The target is the DUF4253 domain-containing protein from Streptomyces sp. WMMB 322.

Target sequence: MERMPCEKTPGAVRNALERRPDWLMGFTRVFMCAAGEFDQKAMDEAVERWYPAACACATPGYMDELEETVRRINAGETDGMVFWDADGNGYDWDNNLVARREAGR

Starting minibinder: MSSPLAEEVARILIRALRRMGLDIEKVEISPDGRYIDIYVRDRRRRVRGRPLYAVLRYRGPFPGSDASSRTVYENVPEEA

A model of the two together, with the target as the first chain:
């Protein structure tokens, strides 16, 4: 039996997405437009479209991990980022040569 | 056929990378949405007149991914 962190219903999706106001706005805009036209197929499609994001929001640790990644980027923490020149030399954010790969040049 | 979750995650990551001053050249989402490759250039840093570049792979804890390793970024060779 597969455990799902969120029910596939409009209410459950909306509630889970409250963790991410921008995602909630995206879902709400599409779903409420469809509901106002009484278009059940479009309402179901909106739920299907946003269900994976709702599951992510409802999964313990998922959004925390993503937000930590964003925080590190915004803070200039660039560990693991390697920037390459055309000759195959790899530099870190501070221009230290940290890697070399075969470029044939 | 892209994953809707990966698309939304990519938008979040792209915003953050742009705030670092990186140019986003291309974004590729794997067929199953298990990772996102973000192609960036740093025009502020040049070697022999050409901007440095990176291909940053975000694997995240996507549903159904093999996420035992939580590597946030890894380098992917450009030549493919």
């Amino acid at each position: 039996m597969e455990r799902m962190p969120c029910e596939k219903t409009p209410g459950a999706v909306r509630n889970a997405l409250e963790r991410r106001p921008d995602w909630l706005m995206g879902f709400t805009r599409v779903f409420m437009c469809a509901a106002g036209e009484f278009d059940q197929k479009a309402m179901d499609e909106a739920v299907e479209r946003w269900y994976p994001a709702a599951c992510a929001c409802a999964t313990p640790g998922y959004m925390d991990e993503l937000e930590e990644t964003v925080r590190r980027i915004n803070a200039g923490e660039t560990d693991g980022m390697v920037f390459w020149d055309a000759d195959g030399n790899g530099y870190d954010w501070d221009n230290n040569l940290v890697a070399r790969r075969e470029a044939g040049r | 056929m892209s994953s809707p979750l990966a698309e939304e995650v990519a938008r979040i990551l792209i915003r953050a990378l742009r705030r670092m001053g990186l140019d986003i050249e291309k974004v590729e989402i794997s067929p199953d949405g298990r990772y996102i490759d973000i192609y960036v250039r740093d025009r502020r840093r040049r070697v022999r007149g050409r901007p440095l570049y990176a291909v940053l792979r975000y694997r995240g804890p996507f549903p159904g991914s093999d996420a035992s390793s939580r590597t946030v970024y890894e380098n992917v060779p450009e030549e493919a």

All structures here are predicted, and every verdict on binding is computed from them rather than measured.

## Step 1

With M to R at position 20 and P to L at position 61, does the binder hold the target less or more avidly?

More avidly, by prediction, so this becomes the current lead. Binder R20 keeps methionine's packing against target I73 and W93, reaches N74, and hydrogen-bonds to the I73 backbone. L61 trades proline's packing against target Y62 and E65 for a backbone hydrogen bond to Y62. Either replacement could be responsible.

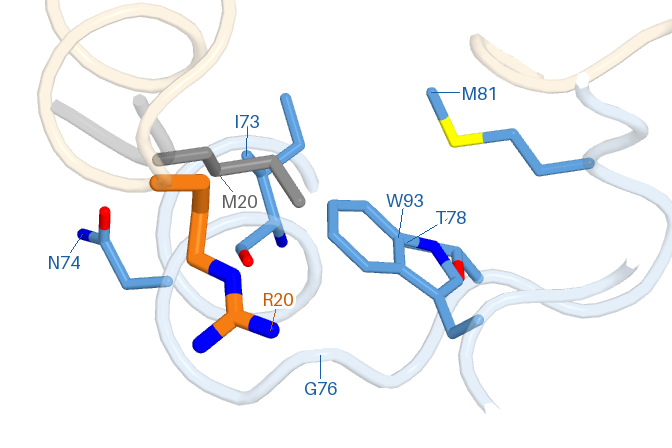
M to R at position 20, with the old side chain gray, the new one orange, and target residues including I73, N74 and W93 blue. Dashes in these pictures mark polar contacts in a single prediction; some don't hold up in repeat predictions, and the text doesn't count them.

## Step 2

What should R to M at position 20 and L to F at position 22 do to binding?

Little change is expected, so the lead stays. Methionine gives up the hydrogen bond to target I73, while F22 touches target F83 and W93 as leucine does. The replacements may be neutral or may offset each other.

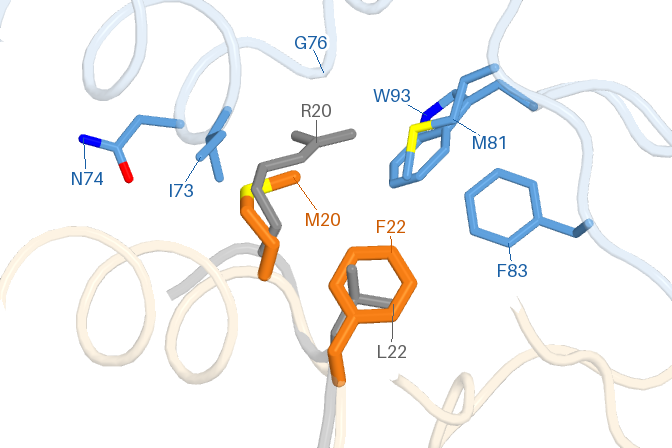
R to M at position 20 and L to F at position 22, near target I73, F83 and W93.

## Step 3

Do Y to H at position 53 and Y to D at position 58 make a better binder?

No, a far poorer one is predicted. H53 keeps the backbone pairing with target W84, but D58 loses tyrosine's contacts with target L66 and T69, and the pose shifts. A short, charged side chain probably suits that patch badly.

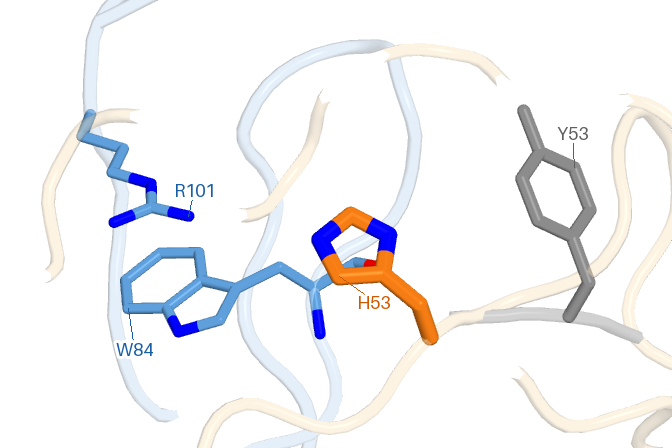
Y to H at position 53, near target W84 and R101, with the old binder overlaid on the new pose.

## Step 4

Would I regret ordering E to V at position 8 with R to Y at position 45?

Probably; predicted binding gets much worse. V8 keeps target W23 but loses W50. Y45 has no steady contact, whereas arginine lies against target F83 and W93 and hydrogen-bonds to N95 and the D92 backbone. Both losses may matter.

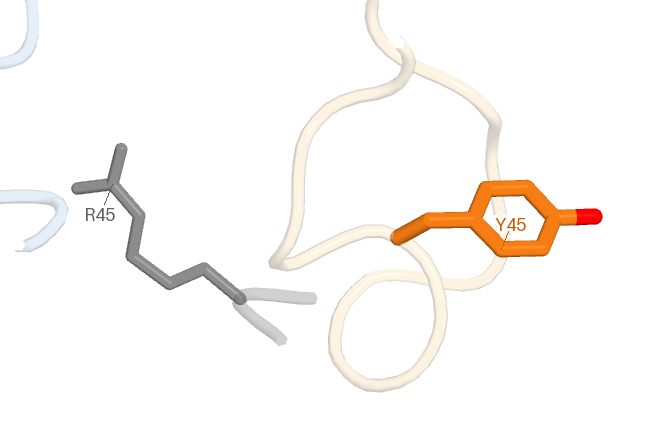
R to Y at position 45, with the old binder overlaid on the new pose.

## Step 5

Would you expect L to F at position 5 and R to K at position 70 to destabilise the complex?

Yes, it is predicted to be less stable. F5 keeps leucine's contacts and adds target Y62. K70, though still positive, loses arginine's salt bridge to target E65 and its packing against Y62 and E65, which may contribute.

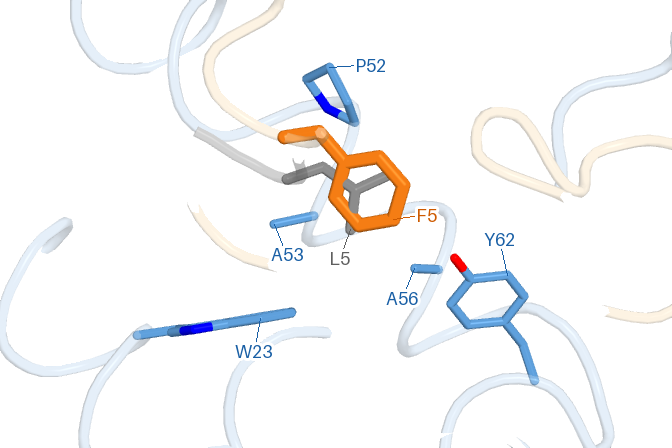
L to F at position 5, among target W23, P52, A53, A56 and Y62.

## Step 6

Does a variant with R to I at position 20 and Y to V at position 53 bind less or more avidly than the current lead?

About equally, in the model, so neither is kept. I20 loses target W93 and the hydrogen bond to I73. V53 stops packing against target W84 but preserves the backbone pairing, suggesting that the tyrosine ring is dispensable.

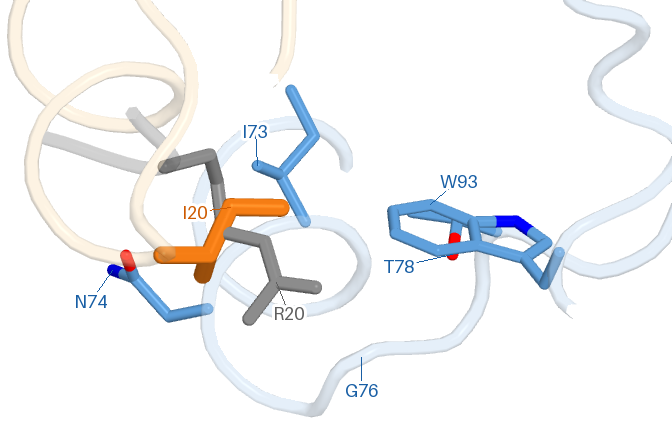
R to I at position 20, near target I73, N74 and W93.

## Step 7

What is the expected effect of M to E at position 1 and A to W at position 16?

Binding is expected to diminish greatly. Position 1 only grazes target R49 either way. W16 adds a hydrogen bond to the target I73 backbone, but binder V9 and I12 lose target W23. The bulky ring may disturb how the helix sits.

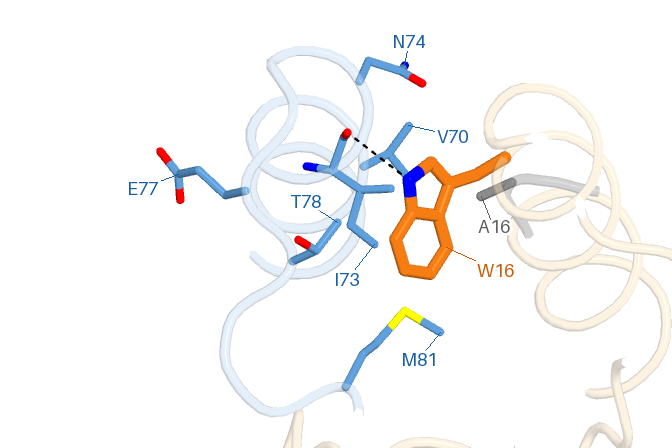
A to W at position 16, near target V70, I73 and N74.

## Step 8

Is the version with E to V at position 8 and R to V at position 20 a better binder?

No, it is predicted to be poorer. V8 again loses target W50, while V20 loses target N74 and the hydrogen bond to I73. Since step 6 tolerates losing that bond, position 8 is the likelier cause.

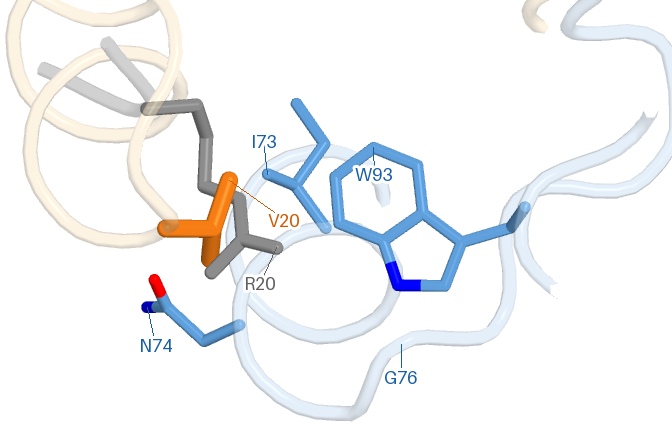
R to V at position 20, near target I73, N74 and W93.

## Step 9

Is L to F at position 5 plus L to F at position 61 an order I'd regret?

Probably; modelled binding gets worse. F5 again adds target Y62, and F61 packs against that residue instead of making a backbone hydrogen bond to it. Both F5 variants fare worse, hinting that the ring fits less well than leucine, though neither isolates it.

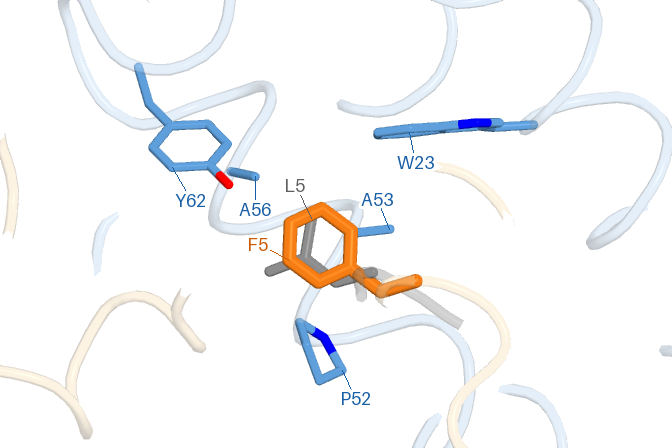
L to F at position 5, near target W23, A56 and Y62.

## Step 10

Would M to F at position 1 and L to S at position 5 destabilise the complex?

Yes, according to the prediction. F1 makes no lasting contact. S5 retains target P52 but gives up W23, A53 and A56, so serine is probably too small and polar for this hydrophobic patch.

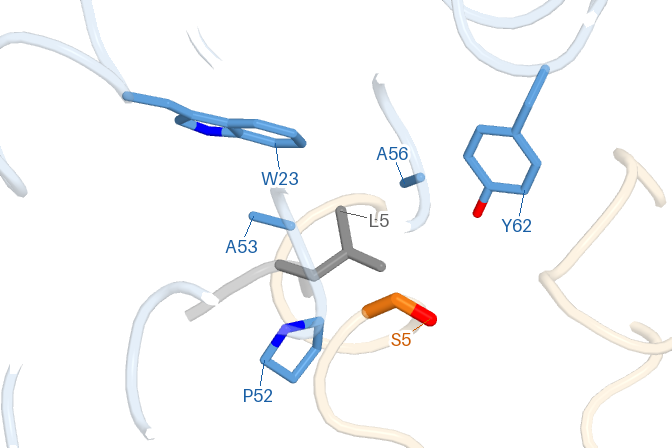
L to S at position 5, near target W23, P52, A53 and A56.

## Step 11

Is binding less or more avid with A to P at position 16 and E to N at position 78?

It is predicted to be about equally avid, and the lead stays. P16 keeps target I73 and adds V70, perhaps offsetting proline's usual cost in a helix. Position 78 merely brushes target R101 in both versions.

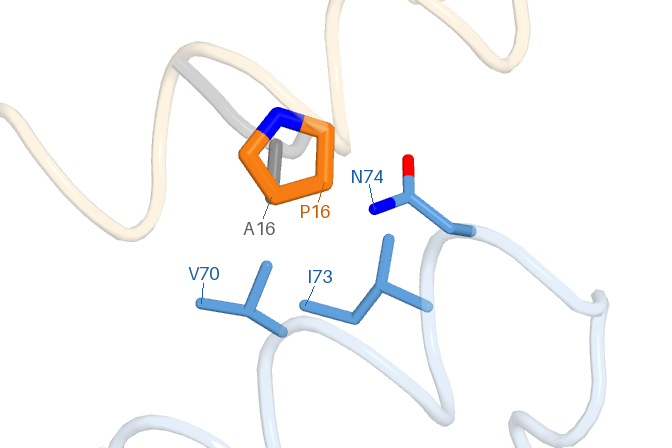
A to P at position 16, near target V70, I73 and N74.

## Step 12

How should P to L at position 51 and P to T at position 63 affect binding?

They are expected to diminish it. Position 51 has no steady contact either way. T63 loses proline's packing against target C55, A56 and Y62, and the pose shifts. Either proline may help hold its loop in shape.

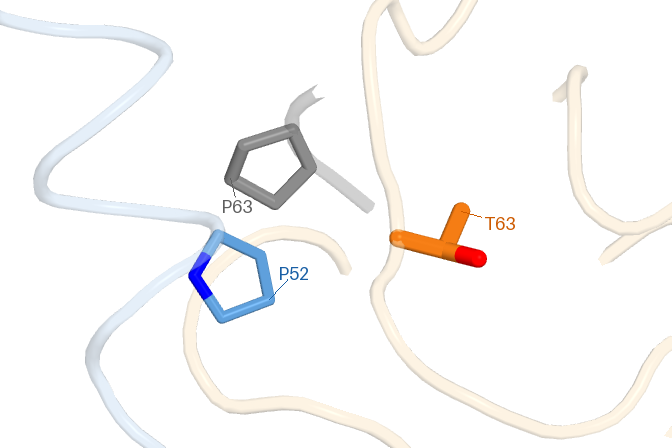
P to T at position 63, near target P52, with the old binder overlaid on the new pose.

## Step 13

Do D to A at position 42 and L to F at position 56 give a better binder?

Yes, it is predicted to be better and becomes the current lead. A42 gives up aspartate's contact with target F83. Where leucine touches only target M81, F56 also reaches T69, I73 and T78. The larger ring plausibly fills this largely nonpolar surface, although removing the aspartate's charge may help too.

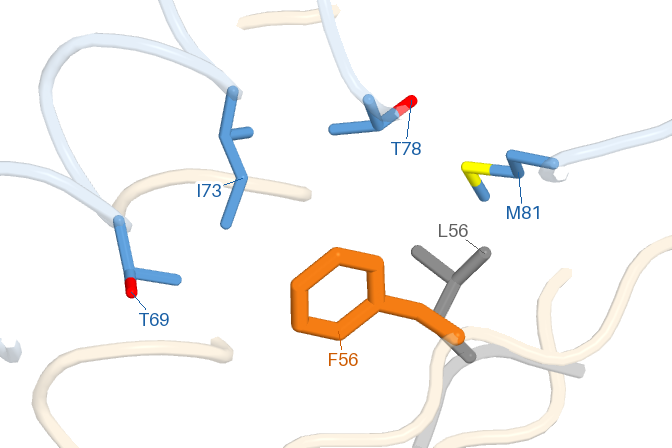
L to F at position 56, among target T69, I73, T78 and M81.

## Step 14

Would I regret choosing V to Y at position 55 and Y to I at position 58?

Probably; computed binding gets worse. Y55 loses valine's marginal contact with target M81, and I58 loses target L66 and T69. Alongside step 3, this suggests that position 58 needs tyrosine's reach, which hydrophobicity alone cannot replace.

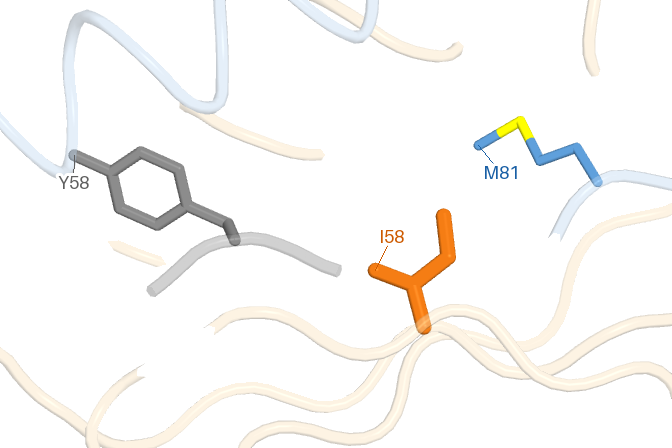
Y to I at position 58, near target M81, with the old binder overlaid on the new pose.

## Step 15

Should P to Q at position 4 and R to W at position 20 destabilise the complex?

Yes, lower stability is predicted. Q4 exchanges packing against target R49 for a backbone hydrogen bond and touches W50. W20 keeps arginine's contacts, adding target A75, G76 and a hydrogen bond to the N74 backbone. Despite some packing lost elsewhere, the contacts do not readily explain the result.

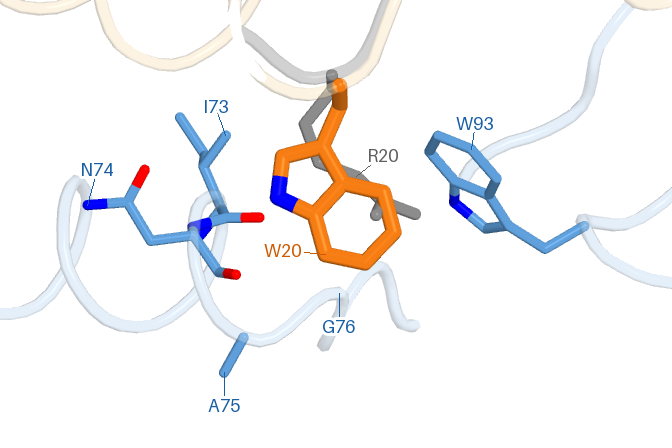
R to W at position 20, near target I73, N74, A75, G76 and W93.

## Step 16

Do A to K at position 54 and F to A at position 62 make binding less or more avid?

Less avid, in the model, and the pose shifts. K54 loses target M81 but gains W93 and hydrogen bonds to N95 and the D92 backbone. A62 loses the ring's packing against target C55, A56 and Y62. That loss, or crowding by lysine, could be responsible.

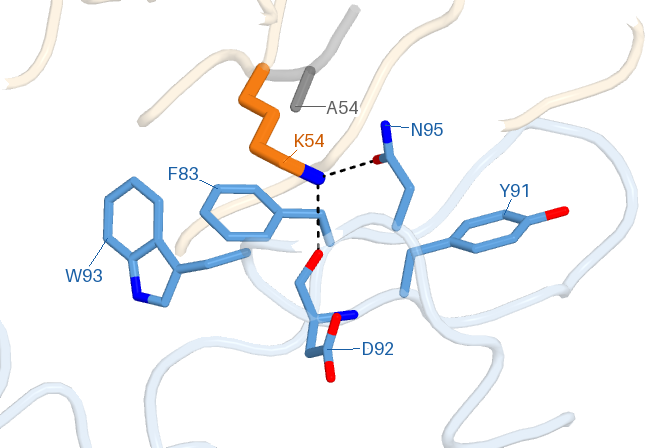
A to K at position 54, near target F83, D92, W93 and N95, with the old binder overlaid on the new pose.

## Step 17

What effect is expected from P to G at position 4 and L to R at position 61?

Essentially none is predicted, so the lead stays. G4 loses target R49. R61 gains a backbone hydrogen bond to target Y62 as binder G60 loses its own, possibly an even exchange.

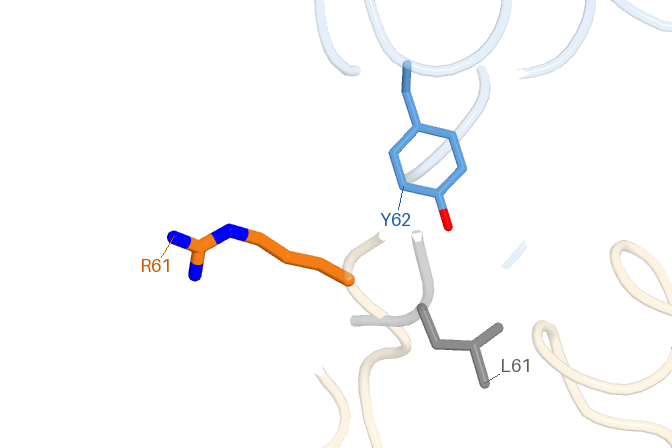
L to R at position 61, beside target Y62.

## Step 18

Is the binder better with R to L at position 19 and R to V at position 45?

No, it is predicted to be on par, and neither is kept. L19 loses the hydrogen bond to target N74. V45 loses those to target D92 and N95 but still touches F83 and W93, suggesting that packing matters more here.

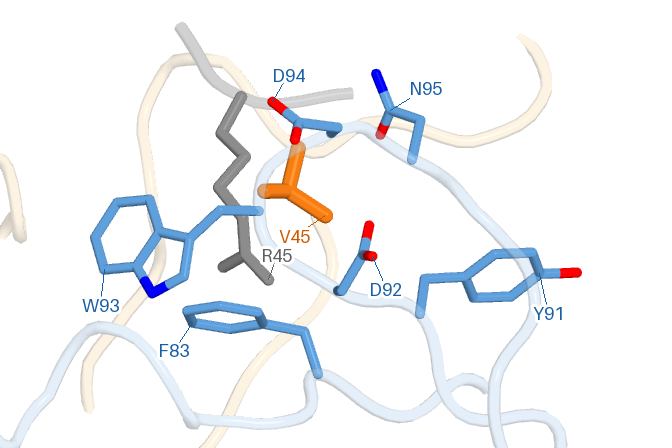
R to V at position 45, near target F83, D92, W93 and N95.

## Step 19

Would I regret ordering R to P at position 20 with R to H at position 45?

Probably; predicted binding gets far worse, and the pose shifts. P20 loses target I73 and N74, hardly reaches W93, and may distort the helix. H45 hydrogen-bonds to the backbone of target D92 and W93 but loses F83.

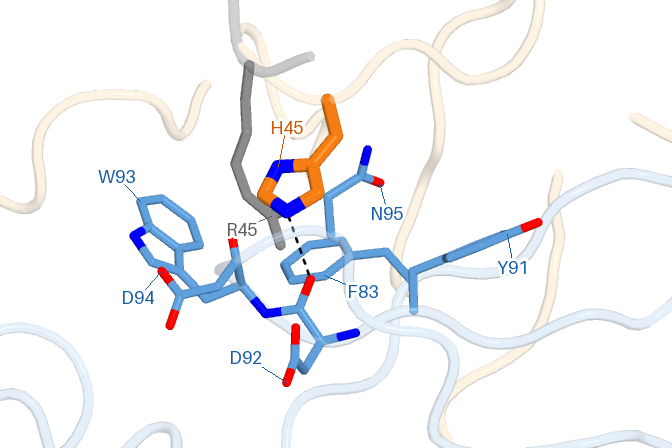
R to H at position 45, near target F83, D92, W93 and N95.

## What the target wants

The best design by prediction comes from step 13. It carries M to R at position 20, D to A at position 42, L to F at position 56 and P to L at position 61.

Final sequence: MSSPLAEEVARILIRALRRRGLDIEKVEISPDGRYIDIYVRARRRRVRGRPLYAVFRYRGLFPGSDASSRTVYENVPEEA

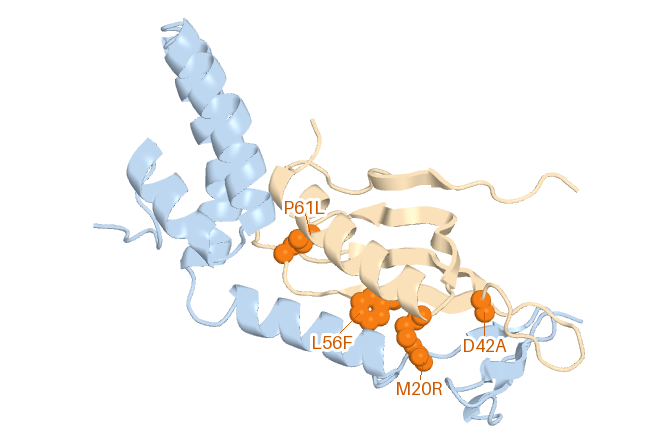
The final complex, with the target pale blue, the binder pale orange, and side chains that differ from the start as orange spheres.

The predictions favor well-fitted hydrophobic packing, though paired replacements make each preference an inference. On the binder's helix, they favor leucine at position 5 against target W23, P52, A53 and A56, glutamate at 8 beside target R49 and W50, and a small residue at 16. Arginine suits position 20 near target I73, with methionine and isoleucine apparently tolerated.

On the binder's strands and loops, they favor aromatic F56 and Y58 against the target surface around T69, and F62 and P63 near target C55, A56 and Y62. Position 45 seems to need packing against both target F83 and W93, which arginine or valine supplies, while position 53 pairs with target W84 through its backbone.

The predictions discourage serine or phenylalanine at binder position 5, valine at 8, bulky residues at 16 or 54, proline or tryptophan at 20, and stripping the contacts made by binder Y58, F62, P63 or R70.